# Nanobody variants against a fungal MIT domain protein

Our target was an MIT domain-containing protein from the fungal order Xylariales, possibly just one domain of it. The site lay on its helices, where hydrophobic side chains sat among charged and polar ones.

Target sequence: MLATALAKANTAVQLDNTHSYTFARKYYQESCVLLSQLVNRASNEADREKLRAIRQTYLHRIEQLGDLLEAES

Starting nanobody: EVQLVESGGGVVQPGGSLRLSCAASGFTSSNNTMYWYRQAAGIERELIASIYTGGSIEYADSVKGRFTISRDNSENTMYLQMNSLRAEDTGLYYCVKLSFALPPTSLDSITMHWGQGTLVTVSS

This is the structural model for those sequences.
């Protein structure tokens, strides 16, 4: 599950860097769904905190991209 | 170079208040996940407050309702307001910055930068 979450995030970052914001948001969102499941299943506080921090970073970018897409329309 | 400098620690009576500051340099505080940890003598470091990129906040149950984390983007400084202090709050308080590549390749590639700490003593 973790490898899949990170792979989706890598795809999102590549799309973000090429200004494909609709698809970047989609892949960030898919990564965040998996990261939320991983946070709930984490066996220790250090791992849970790292996973939560990654997820919150992507959630913030999803919001920013939503704003950018509205400005473009 | 990442630097974190804590200040505001001191001696205070039970029920009192202190405000801790963490001056950040080498990075922008508001673009980073940051934490307050504390360590009492003979105990492992405890995560007590988190502030994430985008501004969401979490607290340990032991400090909820008494401690407030915030940051001032114009000063590049994070704060911890501590109210209703108790003897068990005595310890060394650390400011921490989380570092990782975007995206990280593993959890082990995620590291923390620690300040030197500021001492809080709650005693009568």
């Amino acid at each position: 599950m973790l490898a899949t979450a990170l792979a989706k995030a890598n795809t999102a970052v590549q799309l973000d860097n090429t200004h494909s914001y609709t698809f970047a948001r989609k892949y960030y969102q898919e990564s965040c769904v998996l990261l939320s499941q991983l946070v709930n299943r984490a066996s220790n506080e250090a791992d849970r905190e790292k996973l939560r921090a990654i997820r919150q970073t992507y959630l913030h970018r999803i919001e920013q991209l939503g704003d950018l897409l509205e400005a473009e329309s | 170079e990442v630097q974190l400098v804590e200040s505001g620690g001191g001696v205070v009576q039970p029920g009192g208040s202190l405000r801790l500051s963490c001056a950040a340099s080498g990075f922008t505080s508001s673009n980073n996940t940051m934490y307050w940890y504390r360590q009492a003598a003979g105990i492992e470091r405890e995560l007590i407050a988190s502030i994430y990129t985008g501004g969401s906040i979490e607290y340990a149950d032991s400090v909820k309702g008494r401690f407030t984390i915030s940051r001032d983007n114009s000063e590049n400084t994070m704060y911890l307001q501590m109210n209703s202090l108790r003897a068990e709050d005595t310890g060394l308080y650390y400011c921490v910055k989380l570092s990782f590549a975007l995206p990280p390749t593993s959890l082990d590639s995620i590291t923390m930068h620690w300040g030197q700490g500021t001492l809080v003593t709650v005693s009568s």

Every structure and binding effect here was computed, not measured. Numbering runs sequentially along each chain, without an antibody scheme, and all changes were made in the nanobody.

1. We begin with p.Tyr35Lys + p.Ile110Lys. In CDR1, Tyr35 had hydrogen-bonded to target Glu49; in CDR3, Ile110 had rested on target Lys50 and Ile54. The variant was expected to be a much weaker binder than the start. No reliable pose emerged, though a lysine at 110 might have been repelled by Lys50.

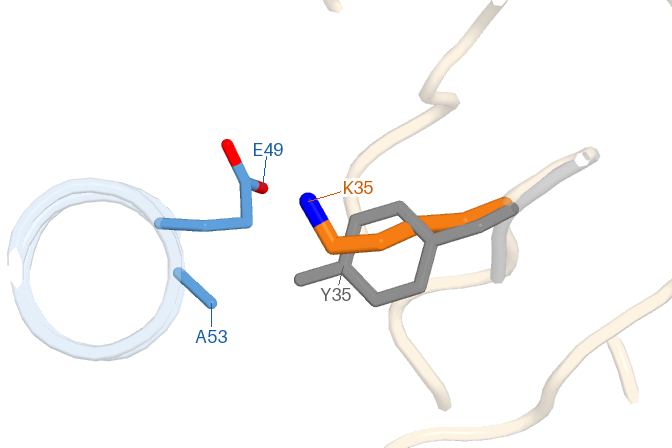
Here is p.Tyr35Lys on the earlier pose, with the old side chain gray, the new one orange, and target Glu49 and Ala53 blue. These views use one predicted model apiece and draw its polar contacts as dashes; a bond that most other predictions lack is treated as absent in the text.

2. Next came p.Phe100Trp + p.Ile110Asn. Both original CDR3 residues had touched target Ile54, with Phe100 also reaching Thr57. The pair was predicted to weaken binding greatly. The complex could not be placed with confidence; either the larger ring or the added polarity may have disturbed the packing around Ile54.

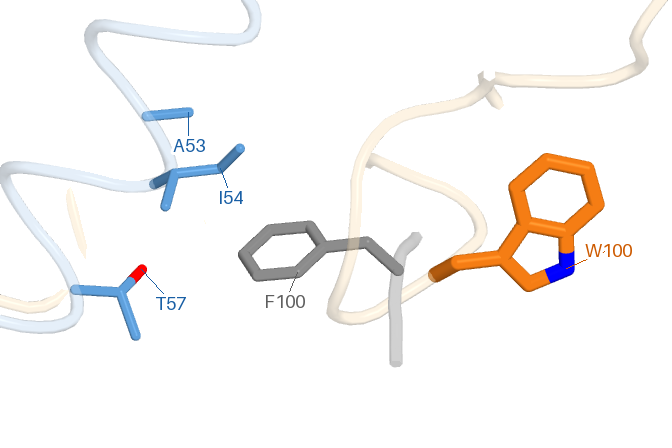
The change p.Phe100Trp is overlaid beside target Ala53, Ile54 and Thr57.

3. In p.Leu102Pro + p.Ile110Val, the CDR3 leucine had leaned on target Tyr58, and the isoleucine on Lys50 and Ile54. Predicted binding was about the same, so the start remained the running best. Pro102 grazed target Val13, while Val110 lost Ile54 but kept both packing and a backbone hydrogen bond with Lys50. A smaller branched hydrophobe apparently sufficed.

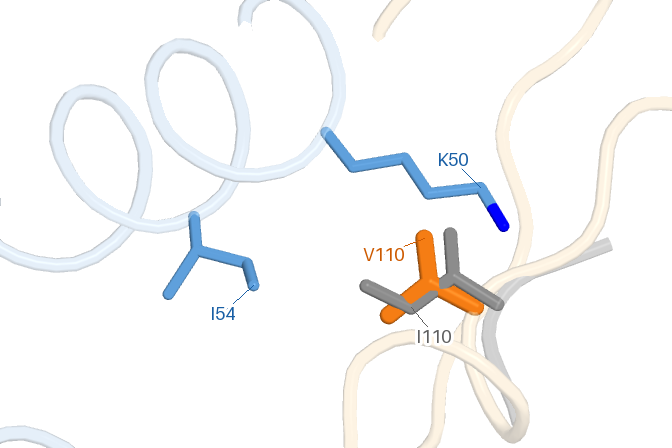
Target Lys50 and Ile54 accompany p.Ile110Val.

4. Consider p.Tyr52Leu + p.Thr105Ile. In CDR2, Tyr52 had hydrogen-bonded to target Glu49 and covered Arg52, Ala53 and Gln56; in CDR3, Thr105 had only brushed target Leu6. By the model, this variant was less likely to bind. Its pose was uncertain, but leucine's lack of a ring and a hydroxyl offered a plausible reason.

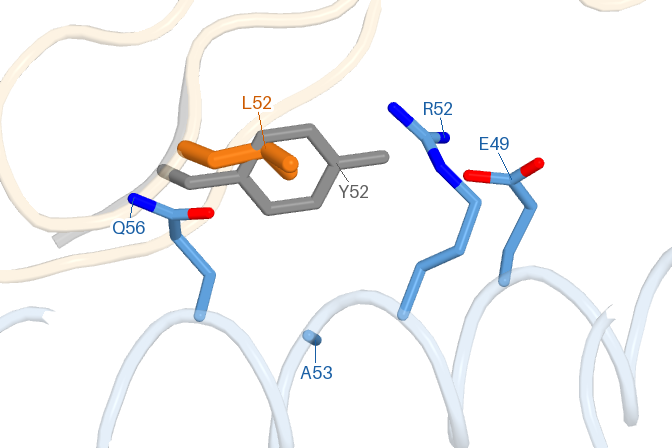
This is p.Tyr52Leu with target Glu49, Arg52, Ala53 and Gln56.

5. The variant p.Gly54Asp + p.Leu102Gly replaced a CDR2 glycine just touching target His60 and the leucine against target Tyr58. A weaker binder was expected. Asp54 hydrogen-bonded to target Gln64, Gly102 had no lasting contact, and the pose shifted, taking nanobody Tyr35 and Leu47 off target Glu49. New polar contacts seemingly failed to repay those losses.

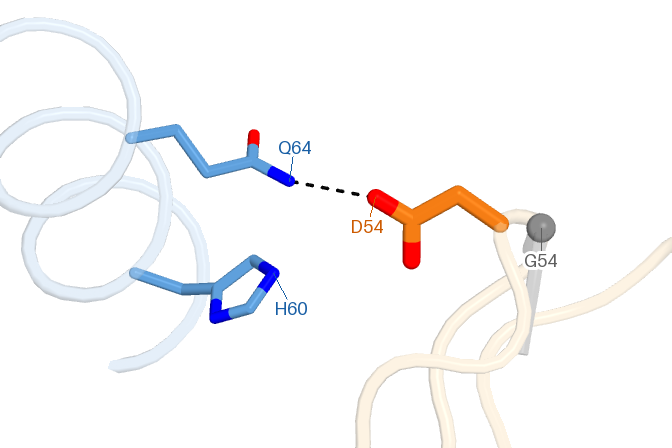
The change p.Gly54Asp appears in the new pose with target His60 and Gln64.

6. Now take p.Phe100Tyr + p.Leu107Gly. Phe100 had lain against target Ile54 and Thr57, while Leu107, also in CDR3, had nestled among target Leu2, Asp47, Lys50 and Leu51. Binding was predicted to weaken sharply. There was no dependable pose. Glycine probably left the leucine's niche empty, although the added hydroxyl at 100 could also have mattered.

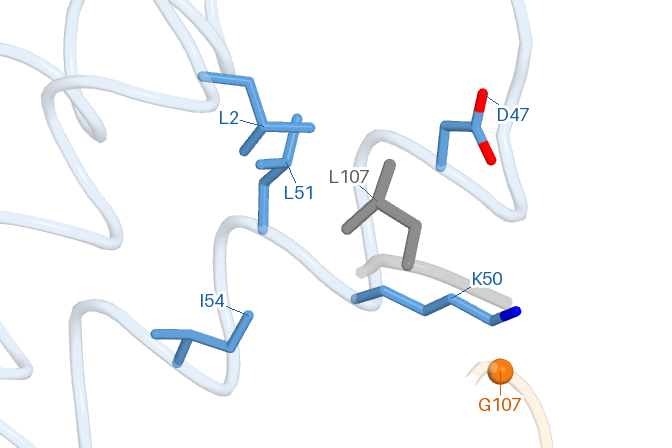
Target Leu2, Asp47, Lys50 and Leu51 frame an overlay of p.Leu107Gly.

7. With p.Thr53Leu + p.Gly54Leu, two CDR2 neighbours changed. Thr53 had packed against target His60, which Gly54 scarcely reached. The result was less likely to bind, by the model. Leu54 took over His60, Leu53 found no steady partner, and nanobody Tyr35 and Tyr52 lost contacts with target Glu49. The extra bulk may have displaced the loop.

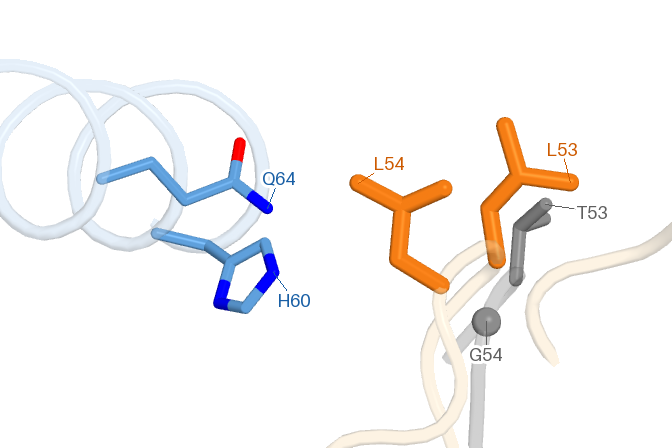
Both p.Thr53Leu and p.Gly54Leu appear in the new pose with target His60 and Gln64.

8. Then came p.Ser50His + p.Tyr52Phe, again in CDR2. Ser50 had lightly touched target Glu49, and Tyr52 had hydrogen-bonded to it. This variant was expected to be a far weaker binder. No convincing arrangement was found; removing both hydroxyls near the carboxylate, or crowding it with histidine, could have been responsible.

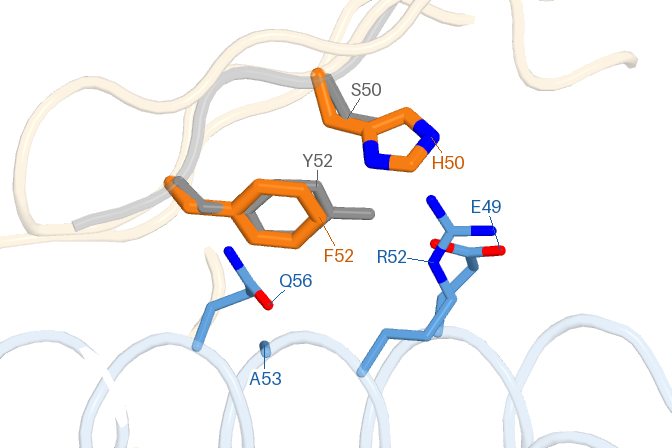
The pair p.Ser50His + p.Tyr52Phe is drawn with target Glu49, Arg52, Ala53 and Gln56.

9. In p.Tyr35Gly + p.Ile110Tyr, the old tyrosine had bonded to target Glu49, and the isoleucine had spanned target Lys50 and Ile54. The model made binding much less likely and settled on no pose. Glycine offered Glu49 no side chain, and a ring may have been too large at 110.

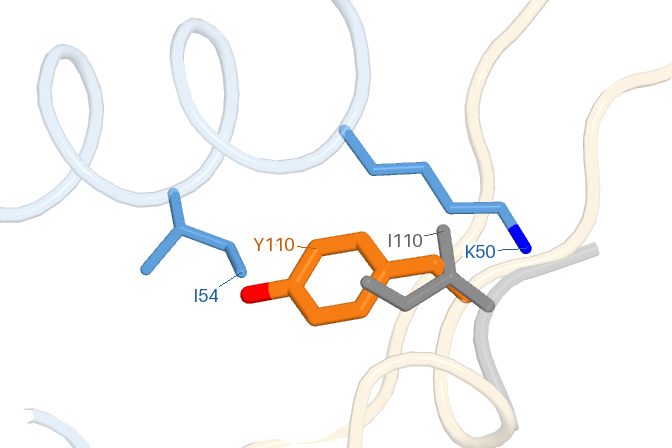
Here p.Ile110Tyr is seen with target Lys50 and Ile54.

10. The changes p.Tyr52Arg + p.Pro103Gly involved separate patches: Tyr52 had covered target Glu49, Arg52, Ala53 and Gln56, and Pro103 in CDR3 had met target Ala9, Asn10 and Val13. They were predicted to weaken binding severely. With the pose unresolved, we can only suspect repulsion from target Arg52 or a floppier CDR3.

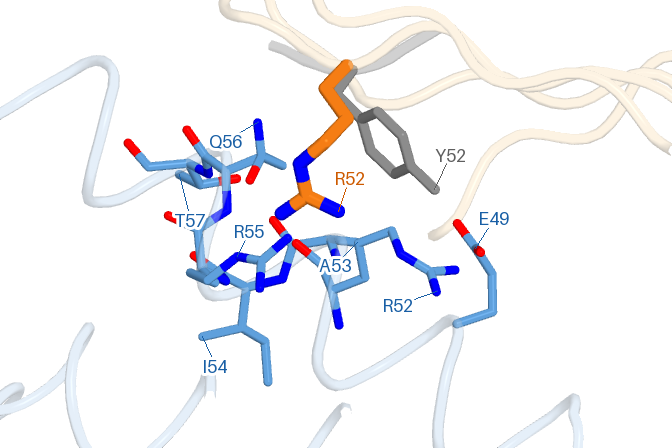
An overlay shows p.Tyr52Arg near target Glu49, Arg52, Ala53 and Gln56.

11. Turn to p.Thr53Ile + p.Pro104Val. Thr53 had rested on target His60, and Pro104 in CDR3 on target Ile54. Expected to be a stronger binder, this variant became the running best. Ile53 reached target Thr57 as well as His60. Val104 touched target Leu6 and Ile54, and its backbone hydrogen-bonded to Tyr58. Broader packing probably helped, as may the backbone NH that proline lacked.

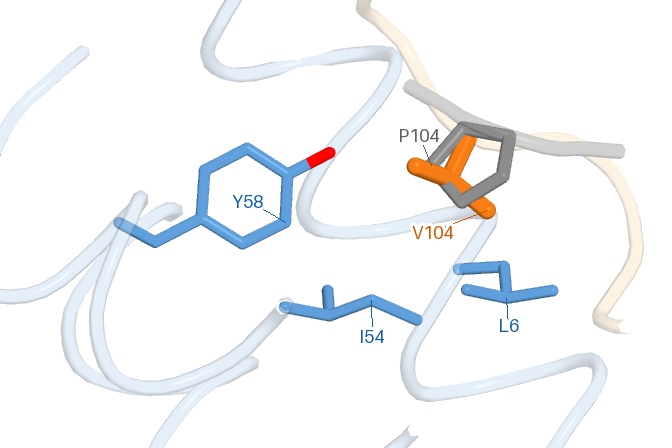
The change p.Pro104Val is shown with target Leu6, Ile54 and Tyr58.

12. On that background came p.Ile53Thr + p.Glu58Tyr. Ile53 had contacted target Thr57 and His60, while Glu58 in CDR2 had skimmed target Arg52. The pair was predicted to weaken binding. Thr53 held no steady contact, the new tyrosine hardly reached target Gln56, and the pose moved. This suggested that isoleucine's packing mattered, though the second change clouded the comparison.

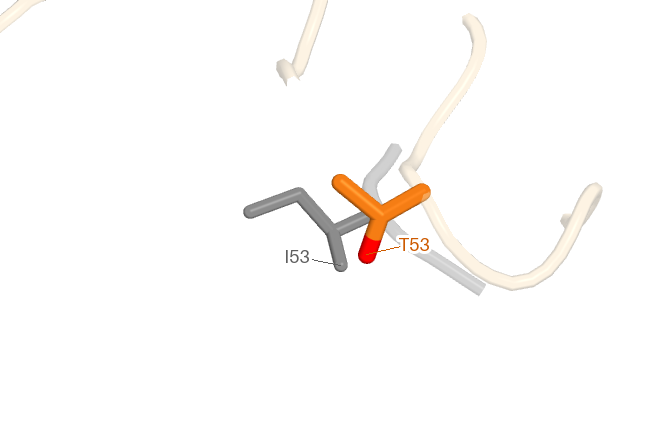
Here is p.Ile53Thr in the new pose, with no target residue near enough to draw.

13. In p.Glu58Asp + p.Leu107Thr, the glutamate had grazed target Arg52, and the leucine had sat among target Leu2, Asp47, Lys50 and Leu51. Binding became less likely, by the model. In a shifted pose, Asp58 hydrogen-bonded to target His60 and Thr107 to target Asp47, but the packing of position 107 on Leu2 and Lys50 disappeared. Hydrogen bonds seemed a poor exchange for hydrophobic coverage.

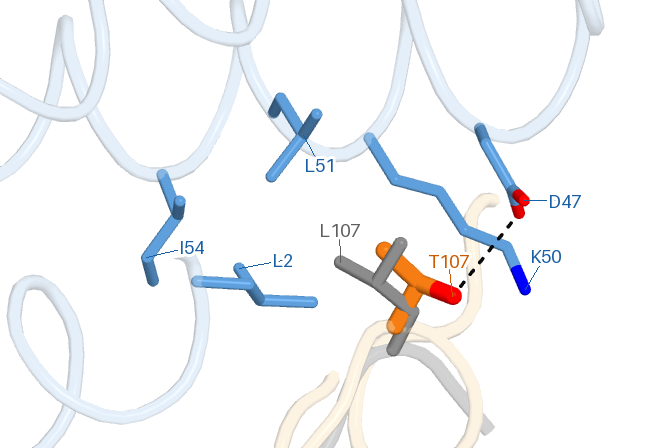
Target Leu2, Asp47, Lys50 and Leu51 are drawn around p.Leu107Thr.

14. The variant p.Pro103Asn + p.Leu107Val altered that same leucine and the proline lying on target Asn10 and Val13. It was expected to be a weaker binder. The nanobody sat differently, Asn103 had no stable contact, and Val107 fell short of target Leu2. Shorter reach or lost loop rigidity might explain the result.

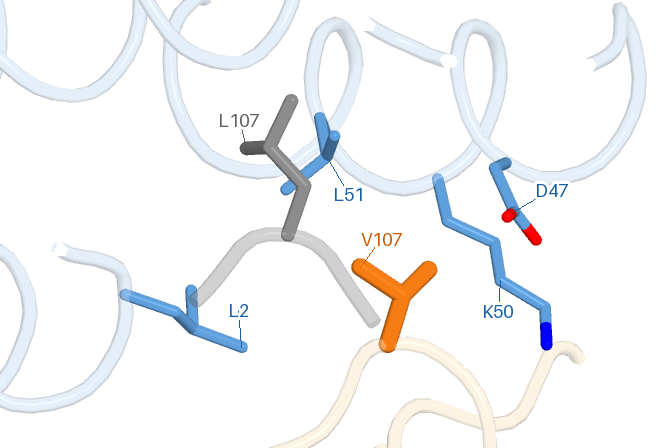
The new pose shows p.Leu107Val with target Leu2, Asp47, Lys50 and Leu51.

15. Now consider p.Thr33Val + p.Tyr35Ser in CDR1. Thr33 had barely met target Ala53, while Tyr35 had both packed against and hydrogen-bonded to target Glu49. The changes were predicted to strengthen binding and joined the running best. Val33 packed against Ala53, and Ser35 kept a hydrogen bond to Glu49. That glutamate also gained a bond from nanobody Ser50 and packing from Leu98, while the backbone of framework Leu47 bonded to target Glu45. Perhaps the smaller serine let the helix settle closer while valine suited the alanine's methyl group.

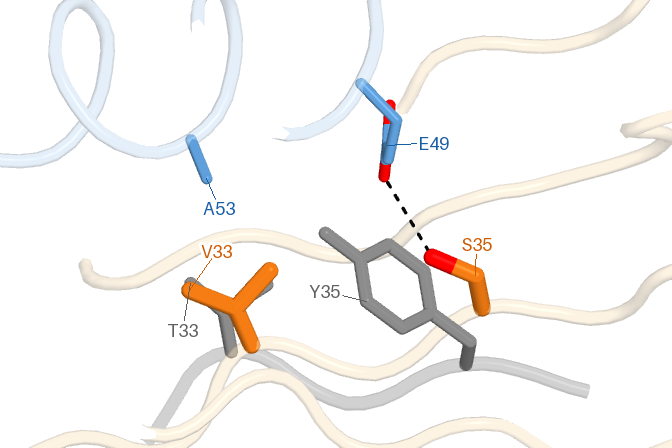
The pair p.Thr33Val + p.Tyr35Ser appears with target Glu49 and Ala53.

16. From there, p.Gly54Arg + p.Ile110Asn replaced the glycine bordering target His60 and the isoleucine on target Lys50 and Ile54. By the model, the variant was far less likely to bind. It had no trustworthy pose. As in variant 2, asparagine may have been too polar for this surface, though arginine could have contributed.

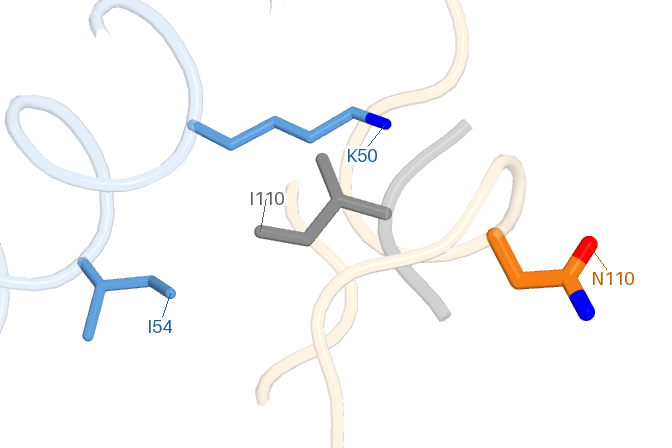
This view shows p.Ile110Asn with target Lys50 and Ile54.

17. The changes p.Gly54Gln + p.Ile110Gln replaced the same two residues, the first near target His60 and the second against target Lys50 and Ile54. A much weaker binder was expected. Its placement stayed uncertain, but the longer amide probably could not replace isoleucine's nonpolar surface either.

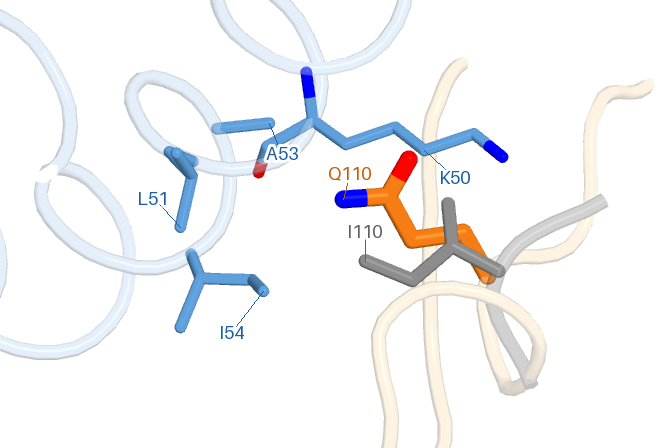
Target Lys50, Leu51, Ala53 and Ile54 accompany p.Ile110Gln.

The overall best was variant 15, carrying p.Thr33Val + p.Tyr35Ser + p.Thr53Ile + p.Pro104Val. It was expected to be a much stronger binder than the start, with moderate confidence in its modelled interface.

Final nanobody: EVQLVESGGGVVQPGGSLRLSCAASGFTSSNNVMSWYRQAAGIERELIASIYIGGSIEYADSVKGRFTISRDNSENTMYLQMNSLRAEDTGLYYCVKLSFALPVTSLDSITMHWGQGTLVTVSS

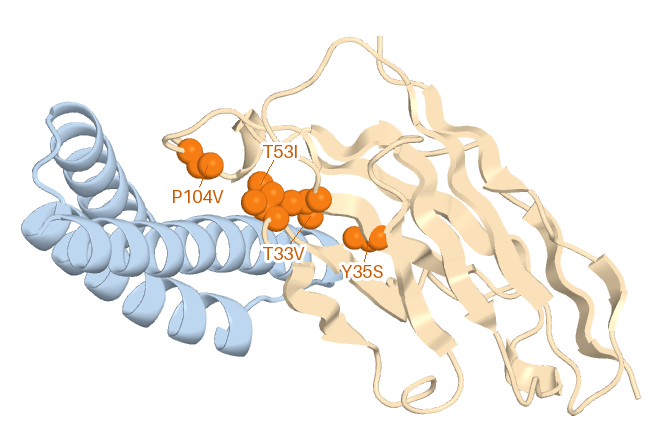
The whole final complex shows the target in pale blue, the nanobody in pale orange, and side chains differing from the start as orange spheres.

So what did this target want? Changes always came in pairs, so each position's preference is an inference. The predictions favored a hydrophobic CDR3: Leu107 reaching target Leu2 and Leu51, isoleucine or valine at 110 against target Lys50, and Val104 against target Leu6 and Ile54, supported by nanobody Phe100 and Pro103. Around target Glu49 they favored hydroxyl groups, supplied by nanobody Ser35, Ser50 and Tyr52, whose ring also covered the helix. Branched hydrophobes completed the interface, with Val33 on target Ala53 and Ile53 on target Thr57 and His60.

The predictions disfavored variants that put polar, charged or aromatic residues at nanobody position 110, shortened Leu107, or replaced Tyr52, Gly54, Phe100 or Pro103. They also went against designs that gained hydrogen bonds at the edge of the site while giving up hydrophobic packing.